Substitutions in an antibody Fv against a DUF1292 protein

A loop phenylalanine, an aromatic ring on an otherwise rather acidic surface, was the most distinctive residue of the site. The target was the DUF1292 domain-containing protein of Negativicoccus succinicivorans, and the binder was an antibody Fv. All structures and binding effects described here were computed, and none was measured.

Target sequence: MNDTEVKERLAELGVVETEAEDEVLLVQDFADGRYAVITDSEGRAPETFAEELYWTLYADDGEFLWTVTIQDGAALADLLAAGAGDEDLITRMSDLRAKNTEEFLNRQ

Starting design: VH: EVQLVQSGAEVKKPGSSVKVSCKASGYTFSKKTISWVRQAPGQGLEWMGEIRLEKGTTYYAQKFQGRVTITADESTSTAYMELSSLRSEDTAVYYCARLRLLFSVLSSWGQGTLVTVSS VL: NFMLTQPHSVSESPGKTVTISCTRSSGSSRLKDAQWYQQRPGSAPTTVIYREGFRSSGVPDRFSGSIDSSSNSASLTISGLKTEDEADYYCQSSDSRITIMVFGGGTKLTVL

Predicted structure:
Amino acid sequence: MNDTEVKERLAELGVVETEAEDEVLLVQDFADGRYAVITDSEGRAPETFAEELYWTLYADDGEFLWTVTIQDGAALADLLAAGAGDEDLITRMSDLRAKNTEEFLNRQ
Amino acid sequence: EVQLVQSGAEVKKPGSSVKVSCKASGYTFSKKTISWVRQAPGQGLEWMGEIRLEKGTTYYAQKFQGRVTITADESTSTAYMELSSLRSEDTAVYYCARLRLLFSVLSSWGQGTLVTVSS
Amino acid sequence: NFMLTQPHSVSESPGKTVTISCTRSSGSSRLKDAQWYQQRPGSAPTTVIYREGFRSSGVPDRFSGSIDSSSNSASLTISGLKTEDEADYYCQSSDSRITIMVFGGGTKLTVL
């Protein structure tokens, strides 16, 4: 999947471009007011979806909650497409975060 | 990317005030947050406060509450920090920095302004 | 309000790995992220790491950051240490609920 196809797929899955702090960010809103920001490794809107992405969850008042590393844009789109609602998605992202942490620690 | 250029060094007497300017280059000033941080000679970094330019809201560290005033002029893309009732222990380099609120990080720093308070 | 405690100094040889700690004082809230700044003598600070380990633009991947919530601390790790890494390093964390920003006292890194 090329970057254009990934962007289109993410848009169909509810990821929108939003201006915040005079930057364009990729944002996913949840019904309870929480939201996620999708960035590259520098916390900016990705210029490519072929590299590692960061999915960061915020409370409705903007408080940082946690972040999870996603392999690439296709993997992110698959995670979003598989969800059965907001809480299912957030739980699966939390599970991925725990799995990533476990794999990092096992490597050393 | 925001580039921040500060006003030049100042020598002040105790009891006076200083106002340091911080000019942002580019057209991206109006929705940013500008934070002010100082550093006394040989000492660490100390947060003073911030201005959130979208609504003009200011927040100050408790230590400086009542002595510091942070303002901005959007027409010139310039933030200001004024510190009153200066004492010798206020001798420091004063930095402005862009705060990325969503990431809690000071992403761009001005070059610093030395303020010397001497009797 | 809270405090961030760093070792005053650390030293290590070129090519080795150094870790600088940053411990949040006890309180009702745990450390969730930390920002790290590098400052060379006579220069403004520059950003190296933020959040749970995001690298700032142009920072080599031998710099990494981590959070250990069980010890209420953050760590900056520099592998493959170079003489150019000799600098002061500050951690910083914020509390968005009461809108405060706190710096650690700074750590002088010497590369021997």

Binder residues carry the prefix H: or L: for the heavy or light chain and are numbered sequentially along each chain, while target residues have no prefix. In the starting model, CDR-H3 set arginines against E21 and E23 and hydrophobic side chains against Y35, T39 and Y58. The light chain gathered around F64 and the loop holding E42 and G43. Each round altered the best design so far, called the reference, and was compared with it.

Round 1 made H:L99K in CDR-H3, where the leucine had only grazed E21. The takeaway was that predicted binding deteriorated sharply. The variant could not be placed reliably on the target, and the leucine's slight contact did not explain why. It may have supported the shape of the loop in a way that a charged side chain could not.

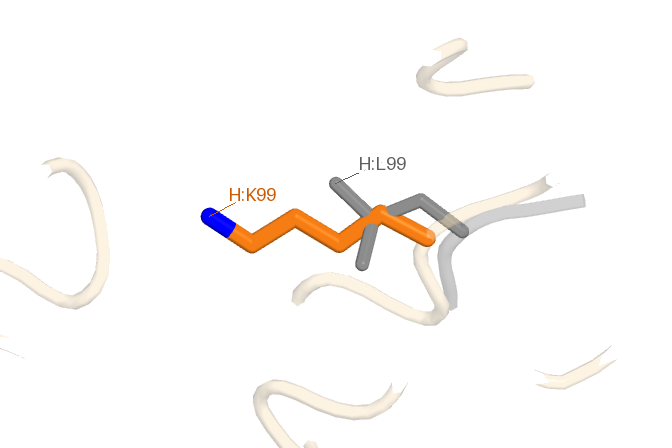
Close-up of H:L99K, with the old side chain gray and the new one orange; target residues, blue in other close-ups, are too distant to appear. These views use one predicted model apiece and draw its polar contacts as dashes; the description keeps to bonds found in a majority of the models.

Round 2 paired H:K32R in CDR-H1 with L:E52K in CDR-L2. The lysine had lightly touched E21 and D22, while the glutamate had rested against F64 and T67 and formed a salt bridge with the target's R97. Predicted affinity was severely compromised, and no dependable pose emerged. Repulsion between L:K52 and R97 was a plausible cause, although neither substitution was tested alone.

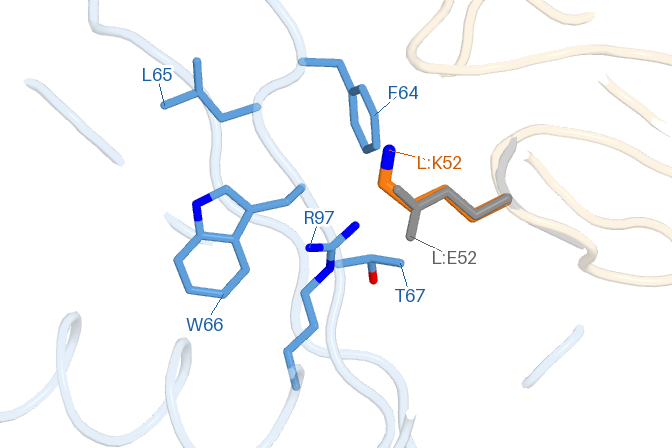
L:E52K overlaid on the reference pose, with F64, T67 and R97.

Round 3 made H:R100Y in CDR-H3. The arginine had formed a salt bridge with E23 and hydrogen bonds to the backbone of E42 and G43, despite lying near the like charge of R44. The variant was predicted to bind far less tightly than the reference. Its placement was uncertain, but tyrosine presumably could not replace both the charge and the multiple hydrogen-bond donors of arginine.

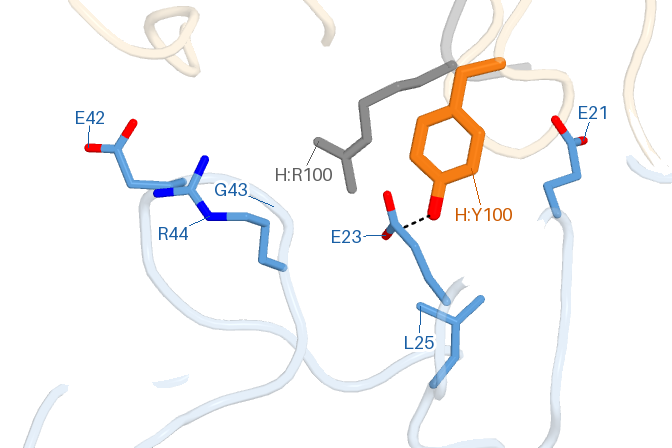
H:R100Y among E21, E23, E42, G43 and R44.

Round 4 made H:T28Y in CDR-H1, where the threonine had scarcely reached D22. Relative to the reference, computed affinity was raised, and the substitution was carried forward. The tyrosine lay against D22, which also gained packing from H:K31 and a salt bridge from H:R98. H:R100 settled against R44, while L:Y50 lost its hydrogen bond to the G43 backbone. The larger ring probably helped the heavy chain close around the acidic loop.

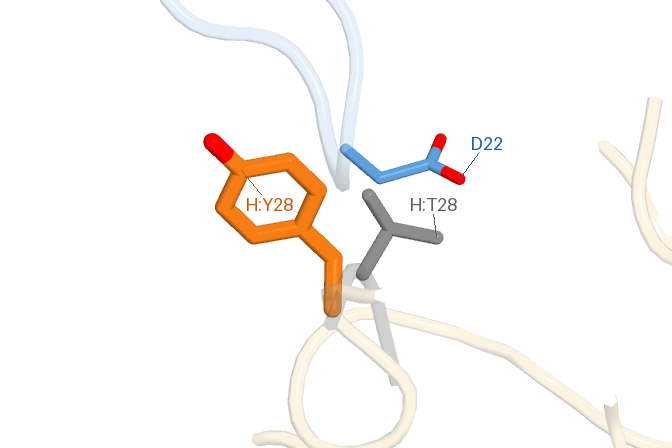
H:T28Y beside D22.

Round 5 made L:D33W in CDR-L1, replacing an aspartate that had sat against F64. This was predicted to leave the Fv a much poorer binder. No trustworthy pose was available to inspect, but the indole may have been too bulky for a spot that several light-chain residues already crowded.

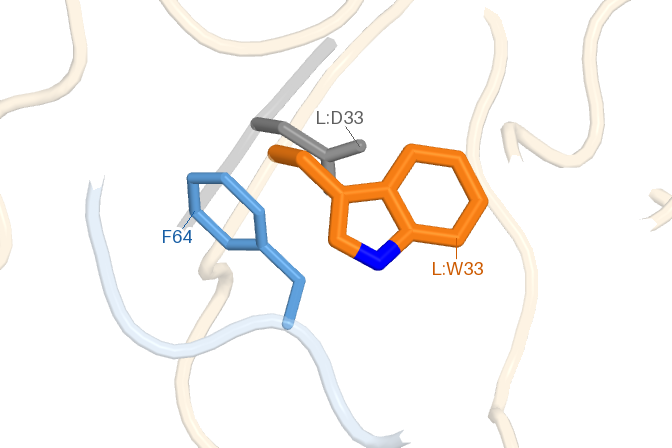
L:D33W beside F64.

Round 6 made H:K31N in CDR-H1. The lysine had formed a salt bridge with E19 and lain along E21 and D22. The upshot was a steep deterioration in modelled binding, with no well-defined complex. Being short and neutral, asparagine probably lacked both the reach and the charge that suited this acidic stretch.

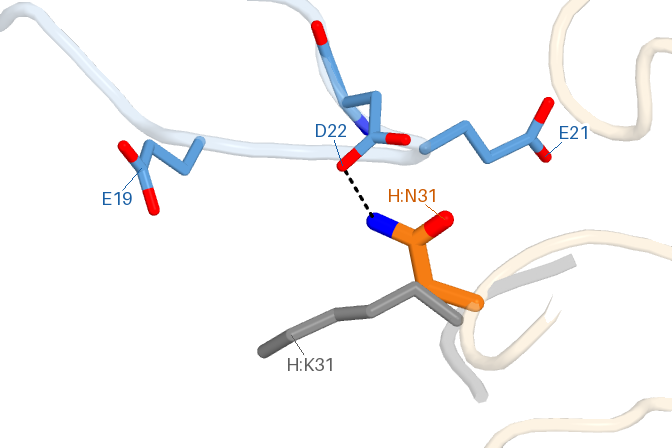
H:K31N with E19, E21 and D22.

Round 7 made L:E52W, replacing the glutamate that had touched F64 and paired with R97 on a target helix. Predicted affinity was compromised. The tryptophan only brushed T67, and across the interface E21 lost its salt bridge with H:R98 and its packing with H:L101. Together with round 2, this suggested that the position needed a negative charge opposite R97, for which extra aromatic surface was no substitute.

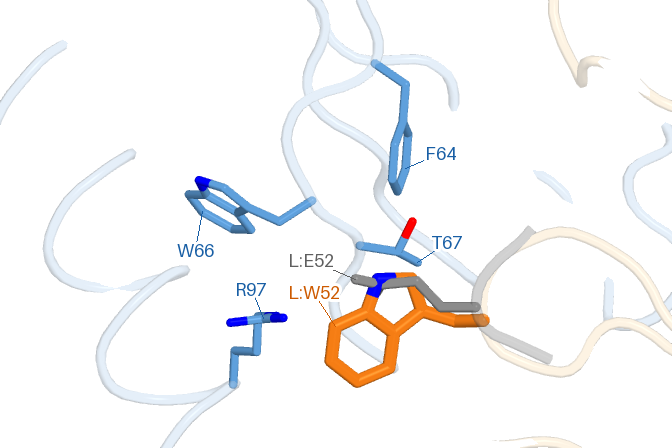
L:E52W with F64, W66, T67 and R97.

Round 8 combined H:R98K in CDR-H3 with L:R30K in CDR-L1. H:R98 had formed salt bridges with E21 and D22, whereas L:R30 had made no lasting contact with the target. The variant was predicted to bind more tightly and became the reference, with both substitutions kept. H:K98 paired with D22 and E23, H:T33 gained a hydrogen bond to E21, and H:L102 exchanged contact with V37 for Y35. L:K30 still had no stable partner. A better fit of lysine among the acids was a reasonable inference, but the two substitutions were not separated.

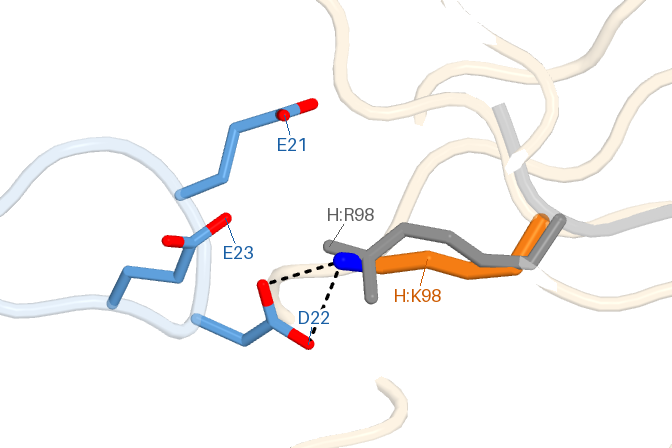
H:R98K with E21, D22 and E23.

Round 9 made H:K98R and H:S107D, both in CDR-H3. The lysine had paired with D22 and E23, and the serine had just reached R44. Relative to the reference, computed affinity was greatly lowered, and the binding geometry was unresolved. Earlier designs had held a pose with H:R98, which cast some suspicion on the added aspartate near an acidic site, though its effect was not isolated.

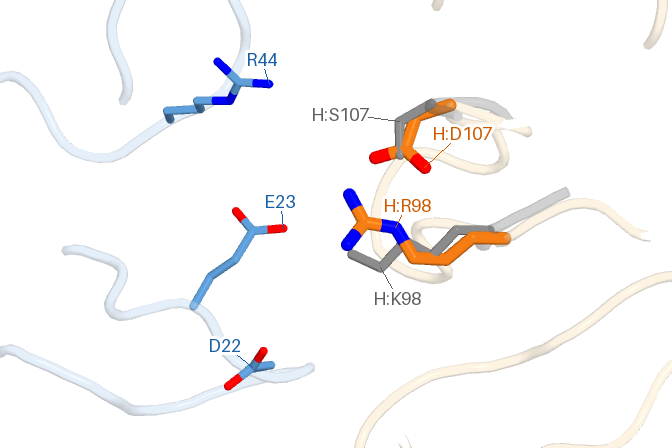
H:K98R and H:S107D with D22, E23 and R44.

Round 10 made H:K31S, replacing the lysine that had bridged to E19 and leaned on E21 and D22. The result was expected to be a far poorer binder than the reference, and it found no reliable placement. Serine and asparagine thus fared alike, suggesting that polarity alone could not stand in for a long, positive side chain.

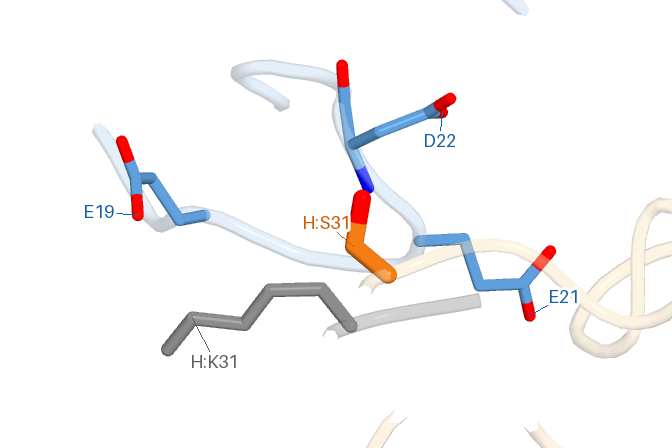
H:K31S with E19, E21 and D22.

Round 11 joined H:E54R in CDR-H2 with L:R51Y in CDR-L2. The glutamate had made only glancing contact with E21, while the arginine had hydrogen-bonded to Y58 and lain against F64. The takeaway for the pair was that predicted binding deteriorated badly, leaving no credible pose. Arginine's flat, charged end suits an aromatic neighbour, so its loss beside F64 may have mattered, but H:E54R could also have contributed.

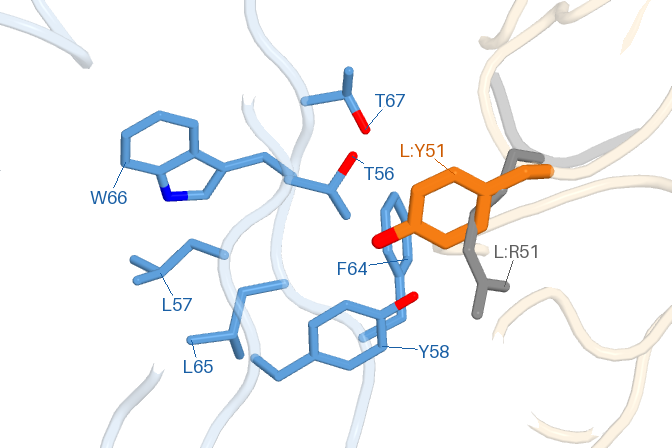
L:R51Y overlaid on the reference pose, with T56, Y58, F64 and T67.

Round 12 made L:S94Y in CDR-L3, where the serine had no persistent contact with the target. Predicted affinity improved, and the variant became the reference. The tyrosine had no persistent contact either, so the interface did not explain the gain. An effect on packing within the Fv was possible.

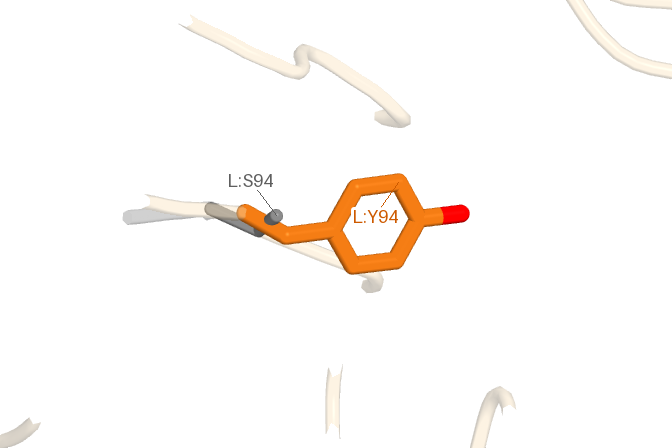
L:S94Y, with no target residue near enough to be drawn.

Round 13 made H:T33D in CDR-H1, where the threonine had hydrogen-bonded to E21. The variant was modelled as binding much less tightly than the reference and could not be positioned with confidence. Aspartate likely put a repelling charge where the target's carboxylate had found a hydrogen-bond donor.

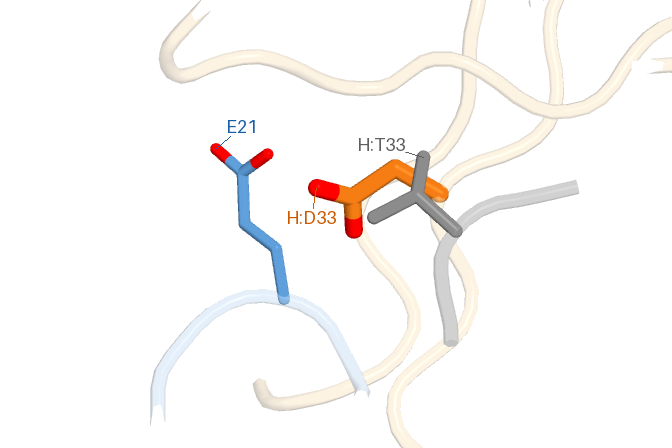
H:T33D beside E21.

Round 14 made H:F103L in CDR-H3. The phenylalanine had covered L25 and T39 on the target's strands. Relative to the reference, predicted affinity was lowered. The leucine touched G43 instead, and H:L102 traded Y35 for L25. Hydrogen bonds rearranged too, with those from H:L101 to E21 and L:Y50 to E42 lost, and others from H:K31 to D22 and H:R100 to E42 gained. Leucine apparently filled the patch less well than the ring, and the new contacts did not seem to compensate.

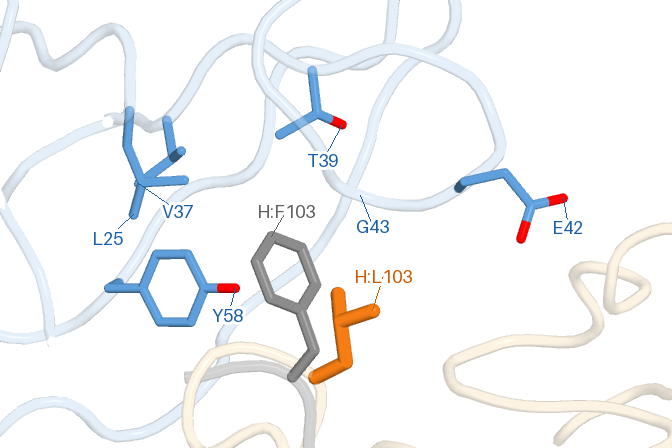
H:F103L with L25, V37, T39, G43 and Y58.

Round 15 made H:K98E, replacing the lysine that had formed a salt bridge with D22. This was predicted to leave the Fv a much poorer binder, with no settled pose. The charge reversal presumably turned attraction into repulsion beside the consecutive acids E21, D22 and E23.

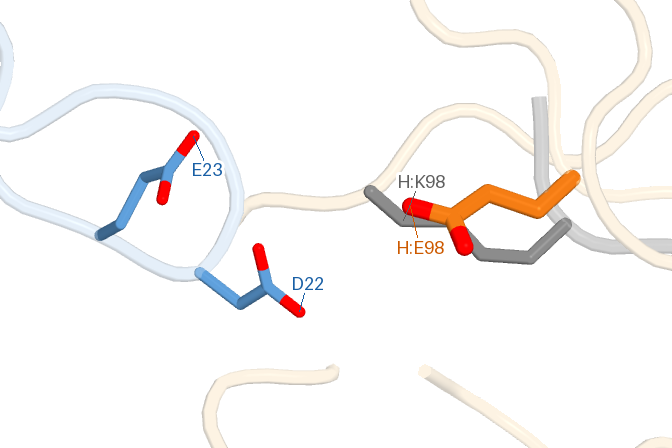
H:K98E with D22 and E23.

Round 16 applied L:D33W to the updated reference, in which the aspartate still rested on F64. The upshot was that computed binding deteriorated sharply, as in round 5. This time a pose was obtained. The tryptophan kept contact with F64, but H:T33 lost its hydrogen bond to E21 and H:F103 came away from L25 and T39. Accommodating the bulky ring seemed to cost the heavy chain part of its grip.

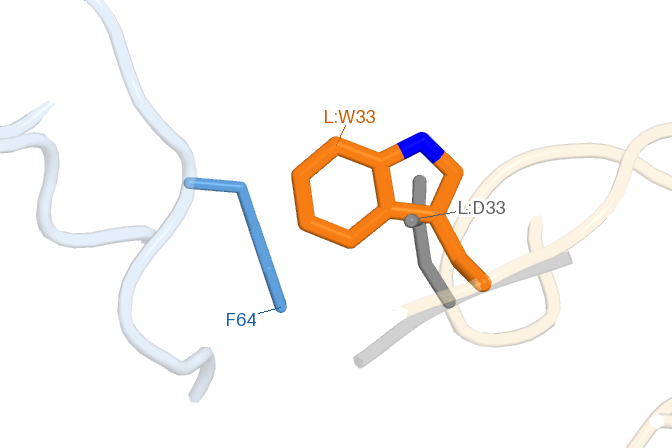
L:D33W next to F64.

Round 17 combined L:Y50R in the framework with L:S57Y in CDR-L2. L:Y50 had hydrogen-bonded to the backbone of E42, a residue that L:S57 had only skimmed. The variant was predicted to bind far less tightly than the reference, and its orientation was uncertain. A lost hydrogen bond, a new positive charge near R44 or crowding by L:Y57 could each have played a part.

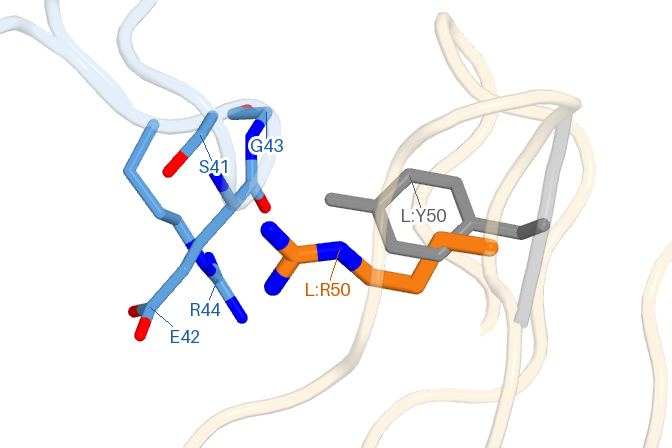
L:Y50R overlaid on the reference pose, with S41, E42, G43 and R44.

The best design overall was the one from round 12, carrying H:T28Y, H:R98K, L:R30K and L:S94Y. It was predicted to bind far better than the start, and its interface was modelled with confidence.

Final design: VH: EVQLVQSGAEVKKPGSSVKVSCKASGYYFSKKTISWVRQAPGQGLEWMGEIRLEKGTTYYAQKFQGRVTITADESTSTAYMELSSLRSEDTAVYYCAKLRLLFSVLSSWGQGTLVTVSS VL: NFMLTQPHSVSESPGKTVTISCTRSSGSSKLKDAQWYQQRPGSAPTTVIYREGFRSSGVPDRFSGSIDSSSNSASLTISGLKTEDEADYYCQSYDSRITIMVFGGGTKLTVL

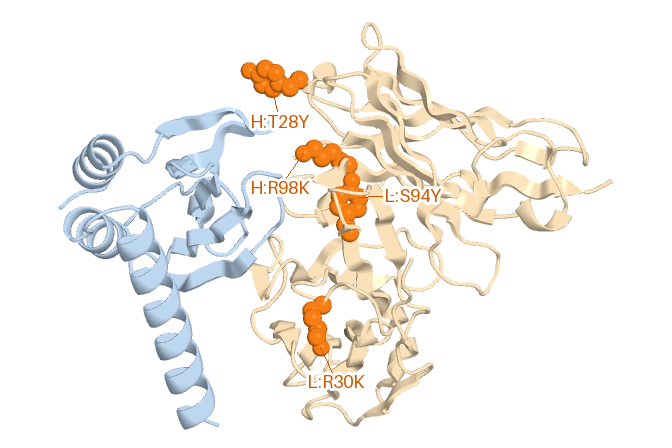
The final complex, with the target pale blue, the binder pale orange and the side chains that differ from the start as orange spheres.

Taken together, the predictions favored a binder that met the acidic stretch from E19 to E23 with positive charges and hydrogen-bond donors. H:K31 paired with E19, H:K32 and H:K98 with D22, and H:R100 with E23, while neutral H:T33 bonded to E21 and aromatic H:Y28 covered D22. The neighbouring strands took hydrophobic side chains, with H:L102 on Y35 and Y58 and the ring of H:F103 preferred over leucine on L25 and T39.

On the light chain, the favored design surrounded F64 with small L:D33, basic L:R51 and acidic L:E52, the last also pairing with the target's R97. L:Y50 and L:F54 held the loop around E42, and L:K32 and L:R97 paired with E63, although none of these four was tested alone. Tyrosine was preferred at L:94 without an evident contact. The predictions argued against acids at H:33 or H:98, loss of positive charge at H:31 or H:100, lysine at H:99, and tryptophan in place of either acid beside F64.